Client: The target is a bacterial WYL domain-containing protein.

Target sequence: MDRDIRRAIANKRLIELLYESKRRVAEPHDYGIQKGAAKLLVYQVGGESSSRIPGWKHLDVAKIERLVVLDQAFRGSRGAAHRHHKSWDVLFARVE

Starting nanobody, numbered sequentially: EVQLVESGGGLVQAGGSLRLSCVASGINLYNTFLAWYRQPPGNERDWVATIFLSFILYADSVKGRFTVSRDNAKNTLYLQMNSLEPEDTATYYCWDYRGDIWGQGTLVTVSS

The predicted pose of the binder on its target:
């Protein structure tokens, strides 16, 4: 899982993931550690969510049950909009 | 310029069927990440289905009842809706992910 997240960010590919038993399709943006837990900042573009999509979601990596890197590319960083999660203890990857 | 125009909405009785169309211009449907969304009256917009290449994904609430398809010759995306229920009442939109373009929507009303 760690390798696939890093590769999807580096290659600007969409991911499909199973999160809390619900399927989501998203752009992976930031991946790292916040307060001792691995987190993934995504822009969700499809699938189930308890909140409005398309939009930003801050996911617990521990709750990701399955992840697949898709062939669909995305344009890269969305700029200042993703700064909602601006405090990372460790940043493993960030999309450019 | 990408444009999306939905049509085919209307009033239908519960248990009925309806097919929505989304006519696209300025894109190649097969190579484009497209989705259907719906907005029930007074509620937030809900994801319905996604299609690109051979990948198709449905919301759990519509799985087995709704089918997405494409007609590349007509550059048209379809949503076949079967076994309609009152909770399917919404304005239905198609969405071009890459261009961030929404159609104007088509209203579906399902009466009991």
């Amino acid at each position: 899982m760690d390798r696939d997240i890093r590769r999807a960010i580096a290659n600007k590919r969409l991911i499909e993931l199973l999160y809390e038993s619900k399927r989501r399709v998203a752009e992976p943006h930031d991946y790292g550690i916040q307060k001792g837990a691995a987190k993934l900042l995504v822009y969700q573009v499809g699938g189930e969510s308890s909140s409005r999509i398309p939009g930003w979601k801050h996911l617990d990596v521990a709750k990701i049950e399955r992840l697949v890197v898709l062939d669909q590319a995305f344009r890269g960083s969305r700029g200042a909009a993703h700064r909602h999660h601006k405090s990372w203890d460790v940043l493993f990857a960030r999309v450019e | 310029e990408v444009q999306l125009v939905e049509s085919g909405g209307g009033l239908v009785q519960a248990g009925g069927s309806l097919r929505l169309s989304c006519v696209a211009s300025g894109i190649n449907l097969y190579n484009t990440f497209l989705a259907w969304y719906r907005q029930p009256p007074g509620n937030e917009r809900d994801w319905v289905a996604t299609i690109f290449l051979s990948f198709i994904l449905y919301a759990d609430s519509v799985k087995g009842r709704f089918t997405v398809s494409r007609d590349n010759a007509k550059n048209t995306l379809y949503l076949q809706m079967n076994s309609l229920e009152p909770e399917d009442t919404a304005t239905y939109y198609c969405w071009d992910y890459r261009g961030d373009i929404w159609g104007q929507g088509t209203l579906v009303t399902v009466s009991s």

Consultant: All structures here are modelled, so every binding effect is a prediction rather than a measurement.

Client: In the binder's CDR3, W95 packs against target V45 and P54, while Y97 packs against target L14, E27 and V45 and hydrogen-bonds to E27. Does W95F with Y97I make a better binder?

Consultant: No, it is predicted to be poorer, and its placement is uncertain. Both side chains shrink and lose hydrogen-bonding groups, so either could be responsible.

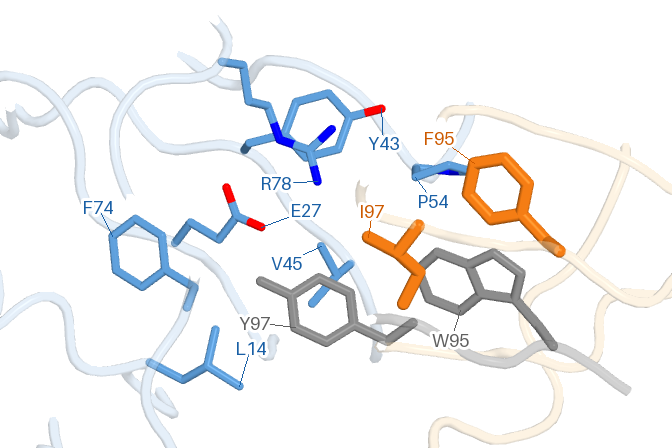
W95F and Y97I appear near target L14, E27, V45 and P54, with old side chains gray, new ones orange and target residues blue. The close-ups each come from a single predicted structure, whose polar contacts are dashed; the description keeps to bonds found in a majority of the models.

Client: Does F33W, F55Y and Y97D at least match the starting design? Binder F33, in CDR1, contacts target L14, V25, V45 and Q72; F55, in CDR2, contacts target E16 and V25.

Consultant: No, it falls short in the prediction, with no reliable pose. Aspartate might repel target E27, but the changes cannot be separated.

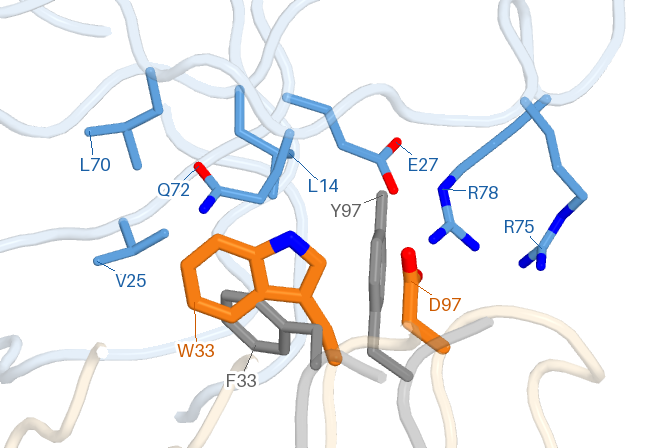
F33W and Y97D are shown with target L14, V25, E27 and Q72.

Client: What would you anticipate from F52L? This CDR2 phenylalanine rests against target Q72.

Consultant: A predicted improvement, making it the running best. Leucine has no steady target contact. Binder W47 gains packing on target E48, Y37 loses its hydrogen bond to target V45's backbone, and K63 is no longer close to the like-charged target R23. The smaller residue may let the binder settle differently.

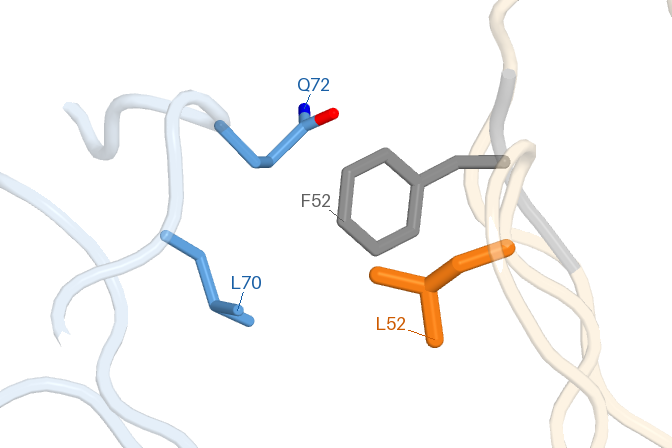
F52L is shown with target L70 and Q72.

Client: Is complex formation favoured by N28S with A59K? Binder N28, in CDR1, has no steady target contact, and A59, in CDR2, grazes target E48.

Consultant: Strongly favoured in the model, so both are carried forward. S28 makes no steady contact and K59 only brushes E48. Lysine may suit that acidic neighbour, but the contacts do not explain the gain.

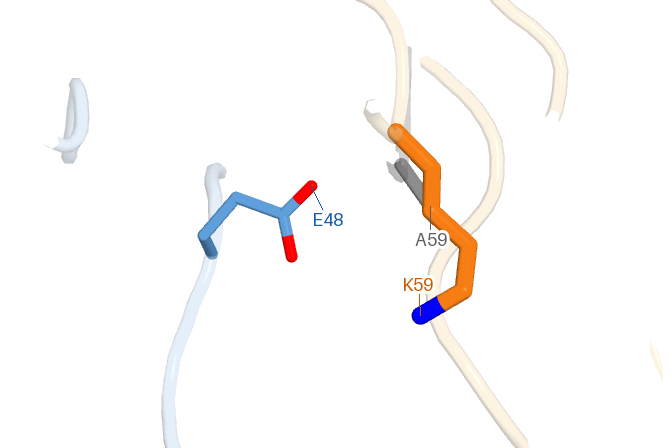
A59K is shown with target E48.

Client: Binder F55 now lies against target E16, V25 and L70. Is the F55L version better than the running best?

Consultant: No, its predicted binding is poorer. Leucine keeps only L70, suggesting that it cannot span the ring's patch here.

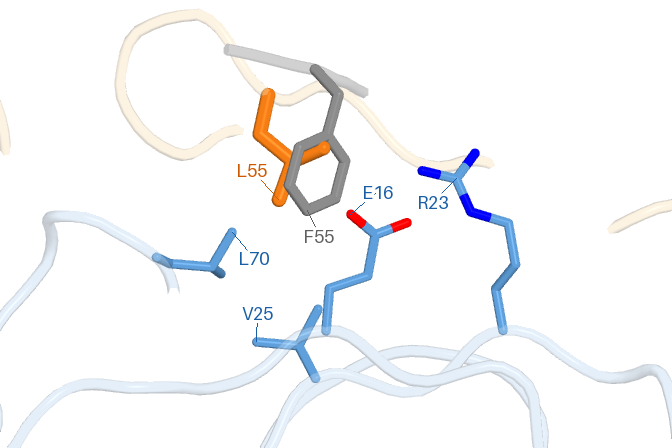
F55L is shown with target E16, V25 and L70.

Client: Does T50S, L52Y and Y97P clear the bar? Binder T50, in CDR2, skims target V45 to G47, L52 skims target L70 and Q72, and Y97 holds its original contacts.

Consultant: No, it is predicted to fall far short. S50 only grazes G47, while Y52 packs on L70 and hydrogen-bonds to target D71's backbone. P97 retains just V45, and binder F55 and D60 lose contacts. These losses may outweigh the new bonds.

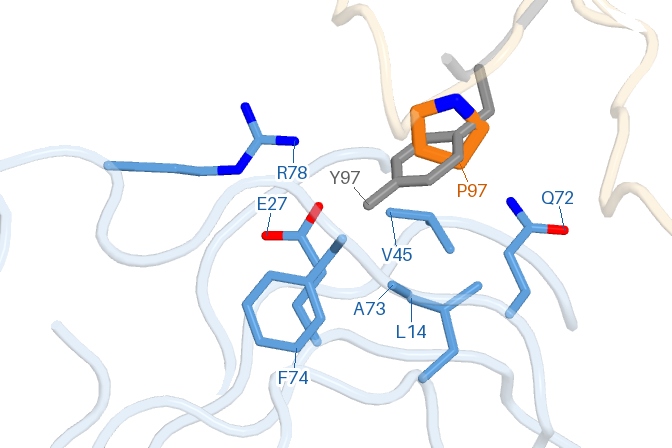
Y97P is shown with target L14, E27 and V45.

Client: What do you expect from F33L, L53K and F55L? Binder F33 covers target L14, V25 and V45, F55 covers target E16, V25 and L70, and CDR2's L53 has no steady partner.

Consultant: A computed improvement, and all three join the running best. Both new leucines touch their patches only lightly, and K53 grazes target D71, perhaps helping through opposite charge. F55L fares worse alone, so its companions apparently offset or alter its effect.

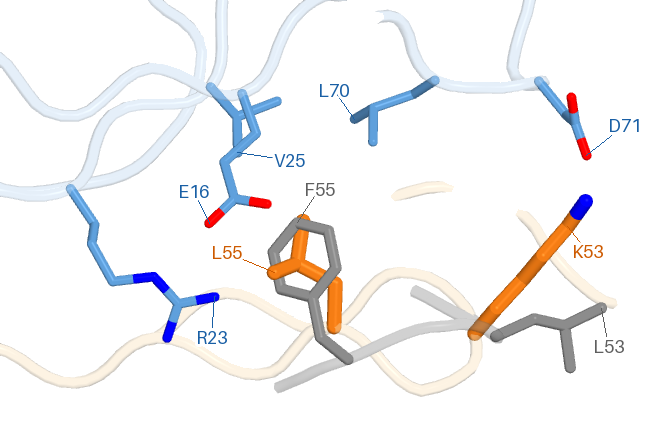
L53K and F55L are shown with target E16, V25, L70 and D71.

Client: Is the complex favoured by L33F with Y97D? Binder L33 lightly touches target L14, V25 and V45, and Y97 bonds to target E27.

Consultant: Strongly disfavoured in the prediction, with no dependable pose. Phenylalanine at 33 is compatible with earlier poses, so suspicion falls on putting an acid beside E27.

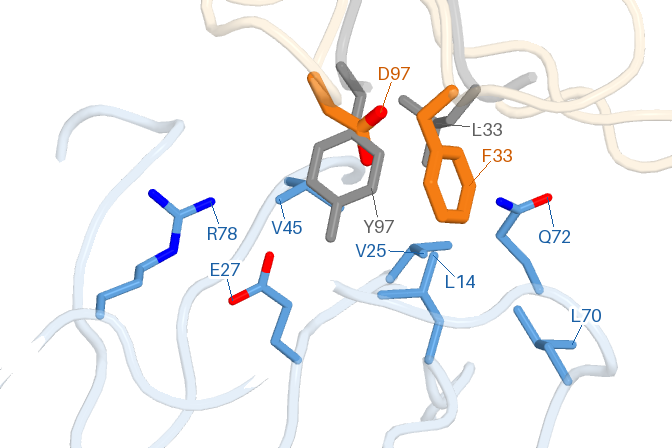
L33F and Y97D, overlaid on the earlier design's pose, appear with target L14, V25, E27 and V45.

Client: In the binder's CDR2, L57 packs against target R23 and K59 brushes target E48. Does L57Q with K59H make a better binder?

Consultant: No, a much poorer one in the model. Yet Q57 keeps R23 and hydrogen-bonds to target G47's backbone, and H59 packs on E48. The contacts leave this unexplained, though losing lysine's charge could matter.

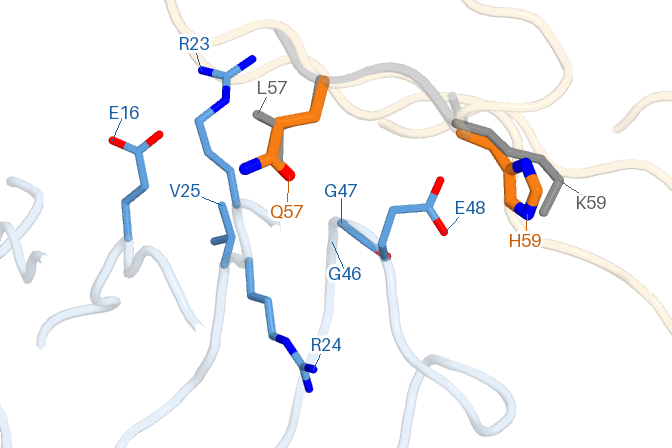
L57Q and K59H are shown with target R23, G47 and E48.

Client: Binder N31, in CDR1, just reaches target Q72. Is N31R at least as good as the running best?

Consultant: Yes, it is predicted to match it, but is not carried forward. Arginine also just reaches Q72, suggesting a peripheral position. Binder K53 gains a salt bridge with target D71, without evident benefit.

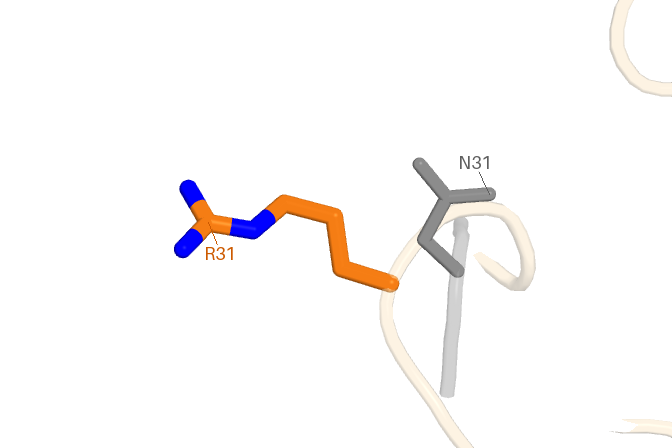
N31R is shown, with no target residue close enough to draw.

Client: What would you anticipate from N31D, L33N and Y58W? Binder N31 grazes target Q72, L33 grazes target L14, V25 and V45, and CDR2's Y58 grazes target E48.

Consultant: A large predicted decline. D31 and W58 have no steady contacts, while N33 hydrogen-bonds to target Q72 and A73's backbone. Binder D60 loses its bonds to target K22 and E48, and Y97 its bond to target E27. The binder may shift at those anchors' expense.

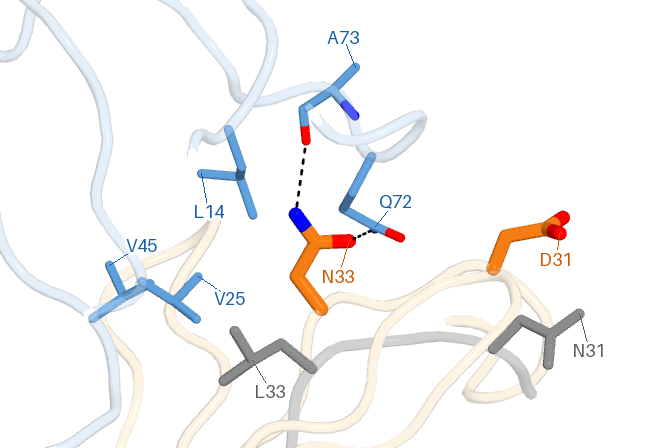
N31D and L33N are shown with target L14, V25, V45, Q72 and A73.

Client: Do T50I, L52K and Y97W favour the complex? Binder T50 skims target V45 to G47, L52 packs against target Q72, and Y97 against target L14, E27 and V45.

Consultant: They strongly disfavour it in the model, which cannot place the binder reliably. Tryptophan is aromatic but bulkier and lacks tyrosine's hydroxyl; the other changes may also contribute.

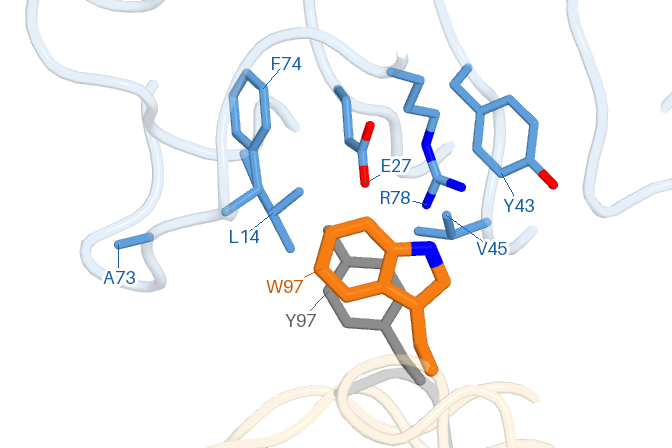
Y97W, overlaid on the earlier design's pose, appears with target L14, E27 and V45.

Client: Does L52P, L57Y and Y58F make a better binder? Binder L52 contacts target Q72, L57 contacts target R23, and Y58 brushes target E48.

Consultant: No, it is predicted to be far poorer, with an uncertain pose. Proline could distort CDR2, or tyrosine could crowd R23.

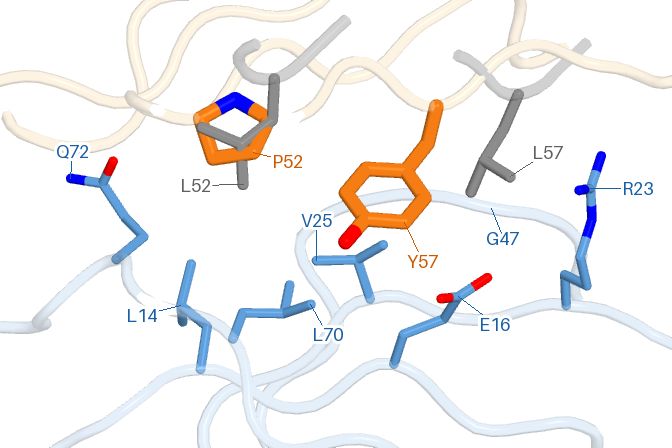
L52P and L57Y are shown with target R23, L70 and Q72.

Client: Does L57S with Y97R clear the bar, given that L57 rests on target R23 and Y97 bonds to target E27?

Consultant: No, it falls well short in the prediction, and no trustworthy pose emerges. Arginine could in principle pair with E27, but both changes remove hydrophobic packing surface.

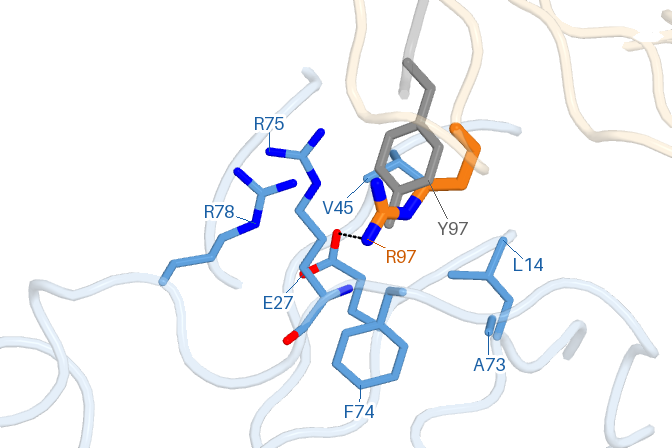
Y97R is shown with target L14, E27 and V45.

Client: What about Y97T alone, replacing the ring that contacts target L14, E27 and V45?

Consultant: Expect a steep decline. Threonine only grazes target E27, V45 and R78, and closer packing by binder L33 does not compensate. This isolates Y97's importance: threonine has a hydroxyl too, but probably lacks the reach and packing surface.

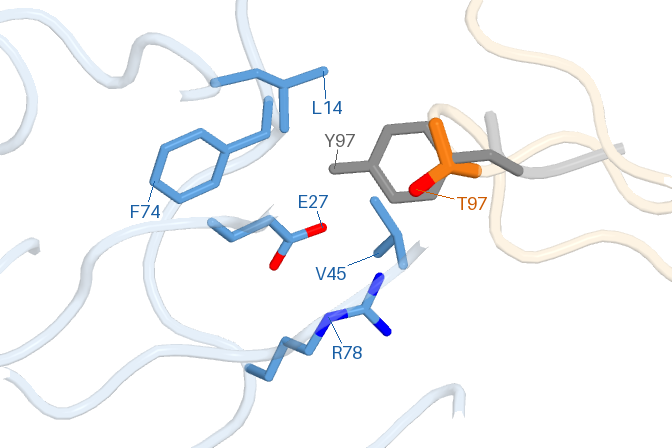
Y97T is shown with target L14, E27, V45 and R78.

Client: Is the complex favoured by L33H with R98K? Binder L33 skims target L14, V25 and V45, and CDR3's R98 makes a backbone hydrogen bond to target R75.

Consultant: Heavily disfavoured in the model, with the pose unresolved. Lysine preserves the charge and backbone, so polar histidine beside a hydrophobic patch is the likelier, though unproven, cause.

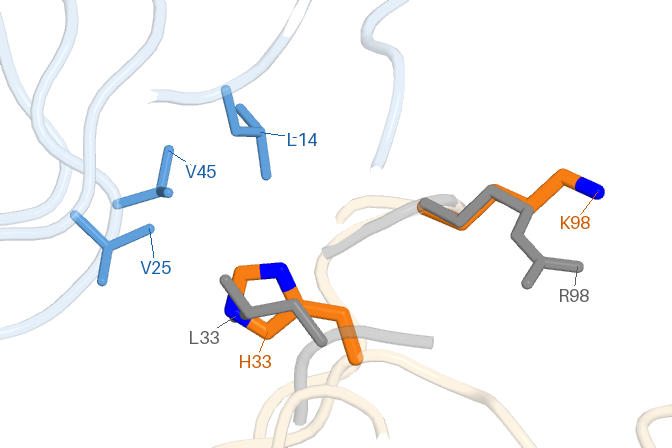
L33H and R98K are shown with target L14, V25 and V45.

Client: Binder Y58 brushes target E48, and Y97 both packs and bonds at target E27. Does Y58H with Y97N make a better binder?

Consultant: No, predicted binding is much poorer. H58 still brushes E48. N97 keeps the E27 hydrogen bond but loses the ring's packing, and binder W95 loses target P54. That bond alone seems insufficient.

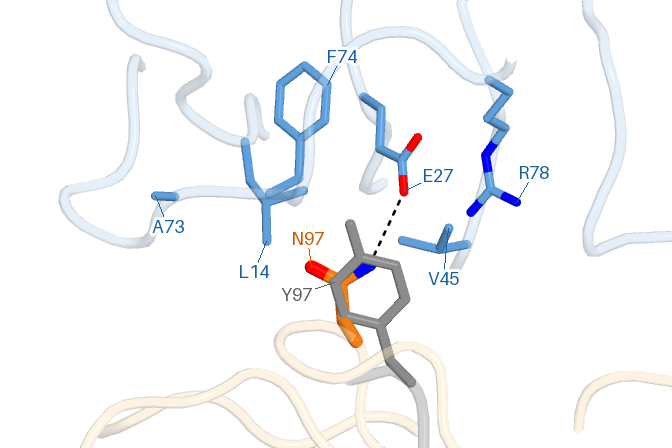
Y97N is shown with target L14, E27 and V45.

Client: Does K59A with Y97R match the running best? K59 grazes target E48, and Y97 covers target L14, E27 and V45.

Consultant: No, it is computed to fall far short, without a credible pose. Arginine again appears a poor substitute for the ring, although reverting position 59 may also cost something.

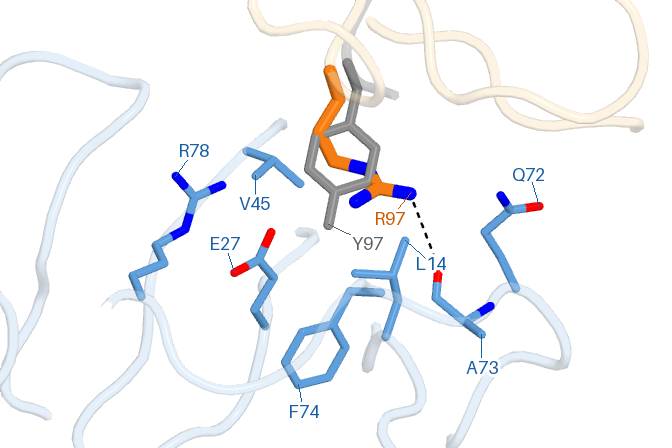
Y97R is shown with target L14, E27, V45 and R78.

Client: What do you expect from L52Y, K59A and Y97H? Binder L52 packs against target Q72, K59 grazes target E48, and Y97 bonds to target E27.

Consultant: A large predicted decline. Y52 hydrogen-bonds to Q72's backbone, and A59 still grazes E48. H97 keeps the E27 bond and packs on target L14, V45 and F74. Despite new salt bridges elsewhere, binder D60 loses its bridge to target K22. That may matter, but the cause is unclear.

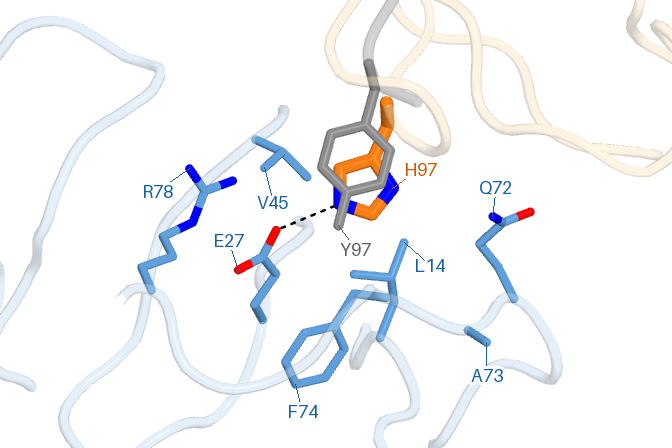
Y97H is shown with target L14, E27, V45 and F74.

Client: Which design is best overall?

Consultant: The one carrying N28S, F33L, F52L, L53K, F55L and A59K. It has a confidently modelled interface and is predicted to bind far better than the start.

Its sequence: EVQLVESGGGLVQAGGSLRLSCVASGISLYNTLLAWYRQPPGNERDWVATILKSLILYKDSVKGRFTVSRDNAKNTLYLQMNSLEPEDTATYYCWDYRGDIWGQGTLVTVSS

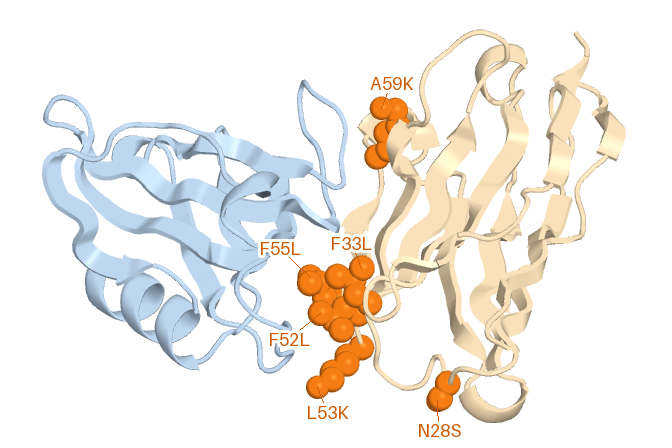
The final complex shows the target in pale blue, the binder in pale orange and the changed side chains as orange spheres.

Client: What does this target want from a binder?

Consultant: The predictions favour tyrosine at binder position 97, its ring against target L14 and V45 and its hydroxyl available to E27. Every design replacing it fares worse, though only threonine is tried alone.

The best model also uses aromatic binder residues Y37, W47, W95 and W102 against target V45 to E48, I53 and P54. Acidic binder residues E44 and D60 pair with target R52 and K22, and L57 packs on target R23. Most of these are never varied.

Leucine is favoured over phenylalanine at binder position 52. Leucines at 33 and 55, and lysines at 53 and 59 near target D71 and E48, are supported only in combination. The predictions argue against polar residues at 33, and against trading established packing and the D60 salt bridge for new hydrogen bonds.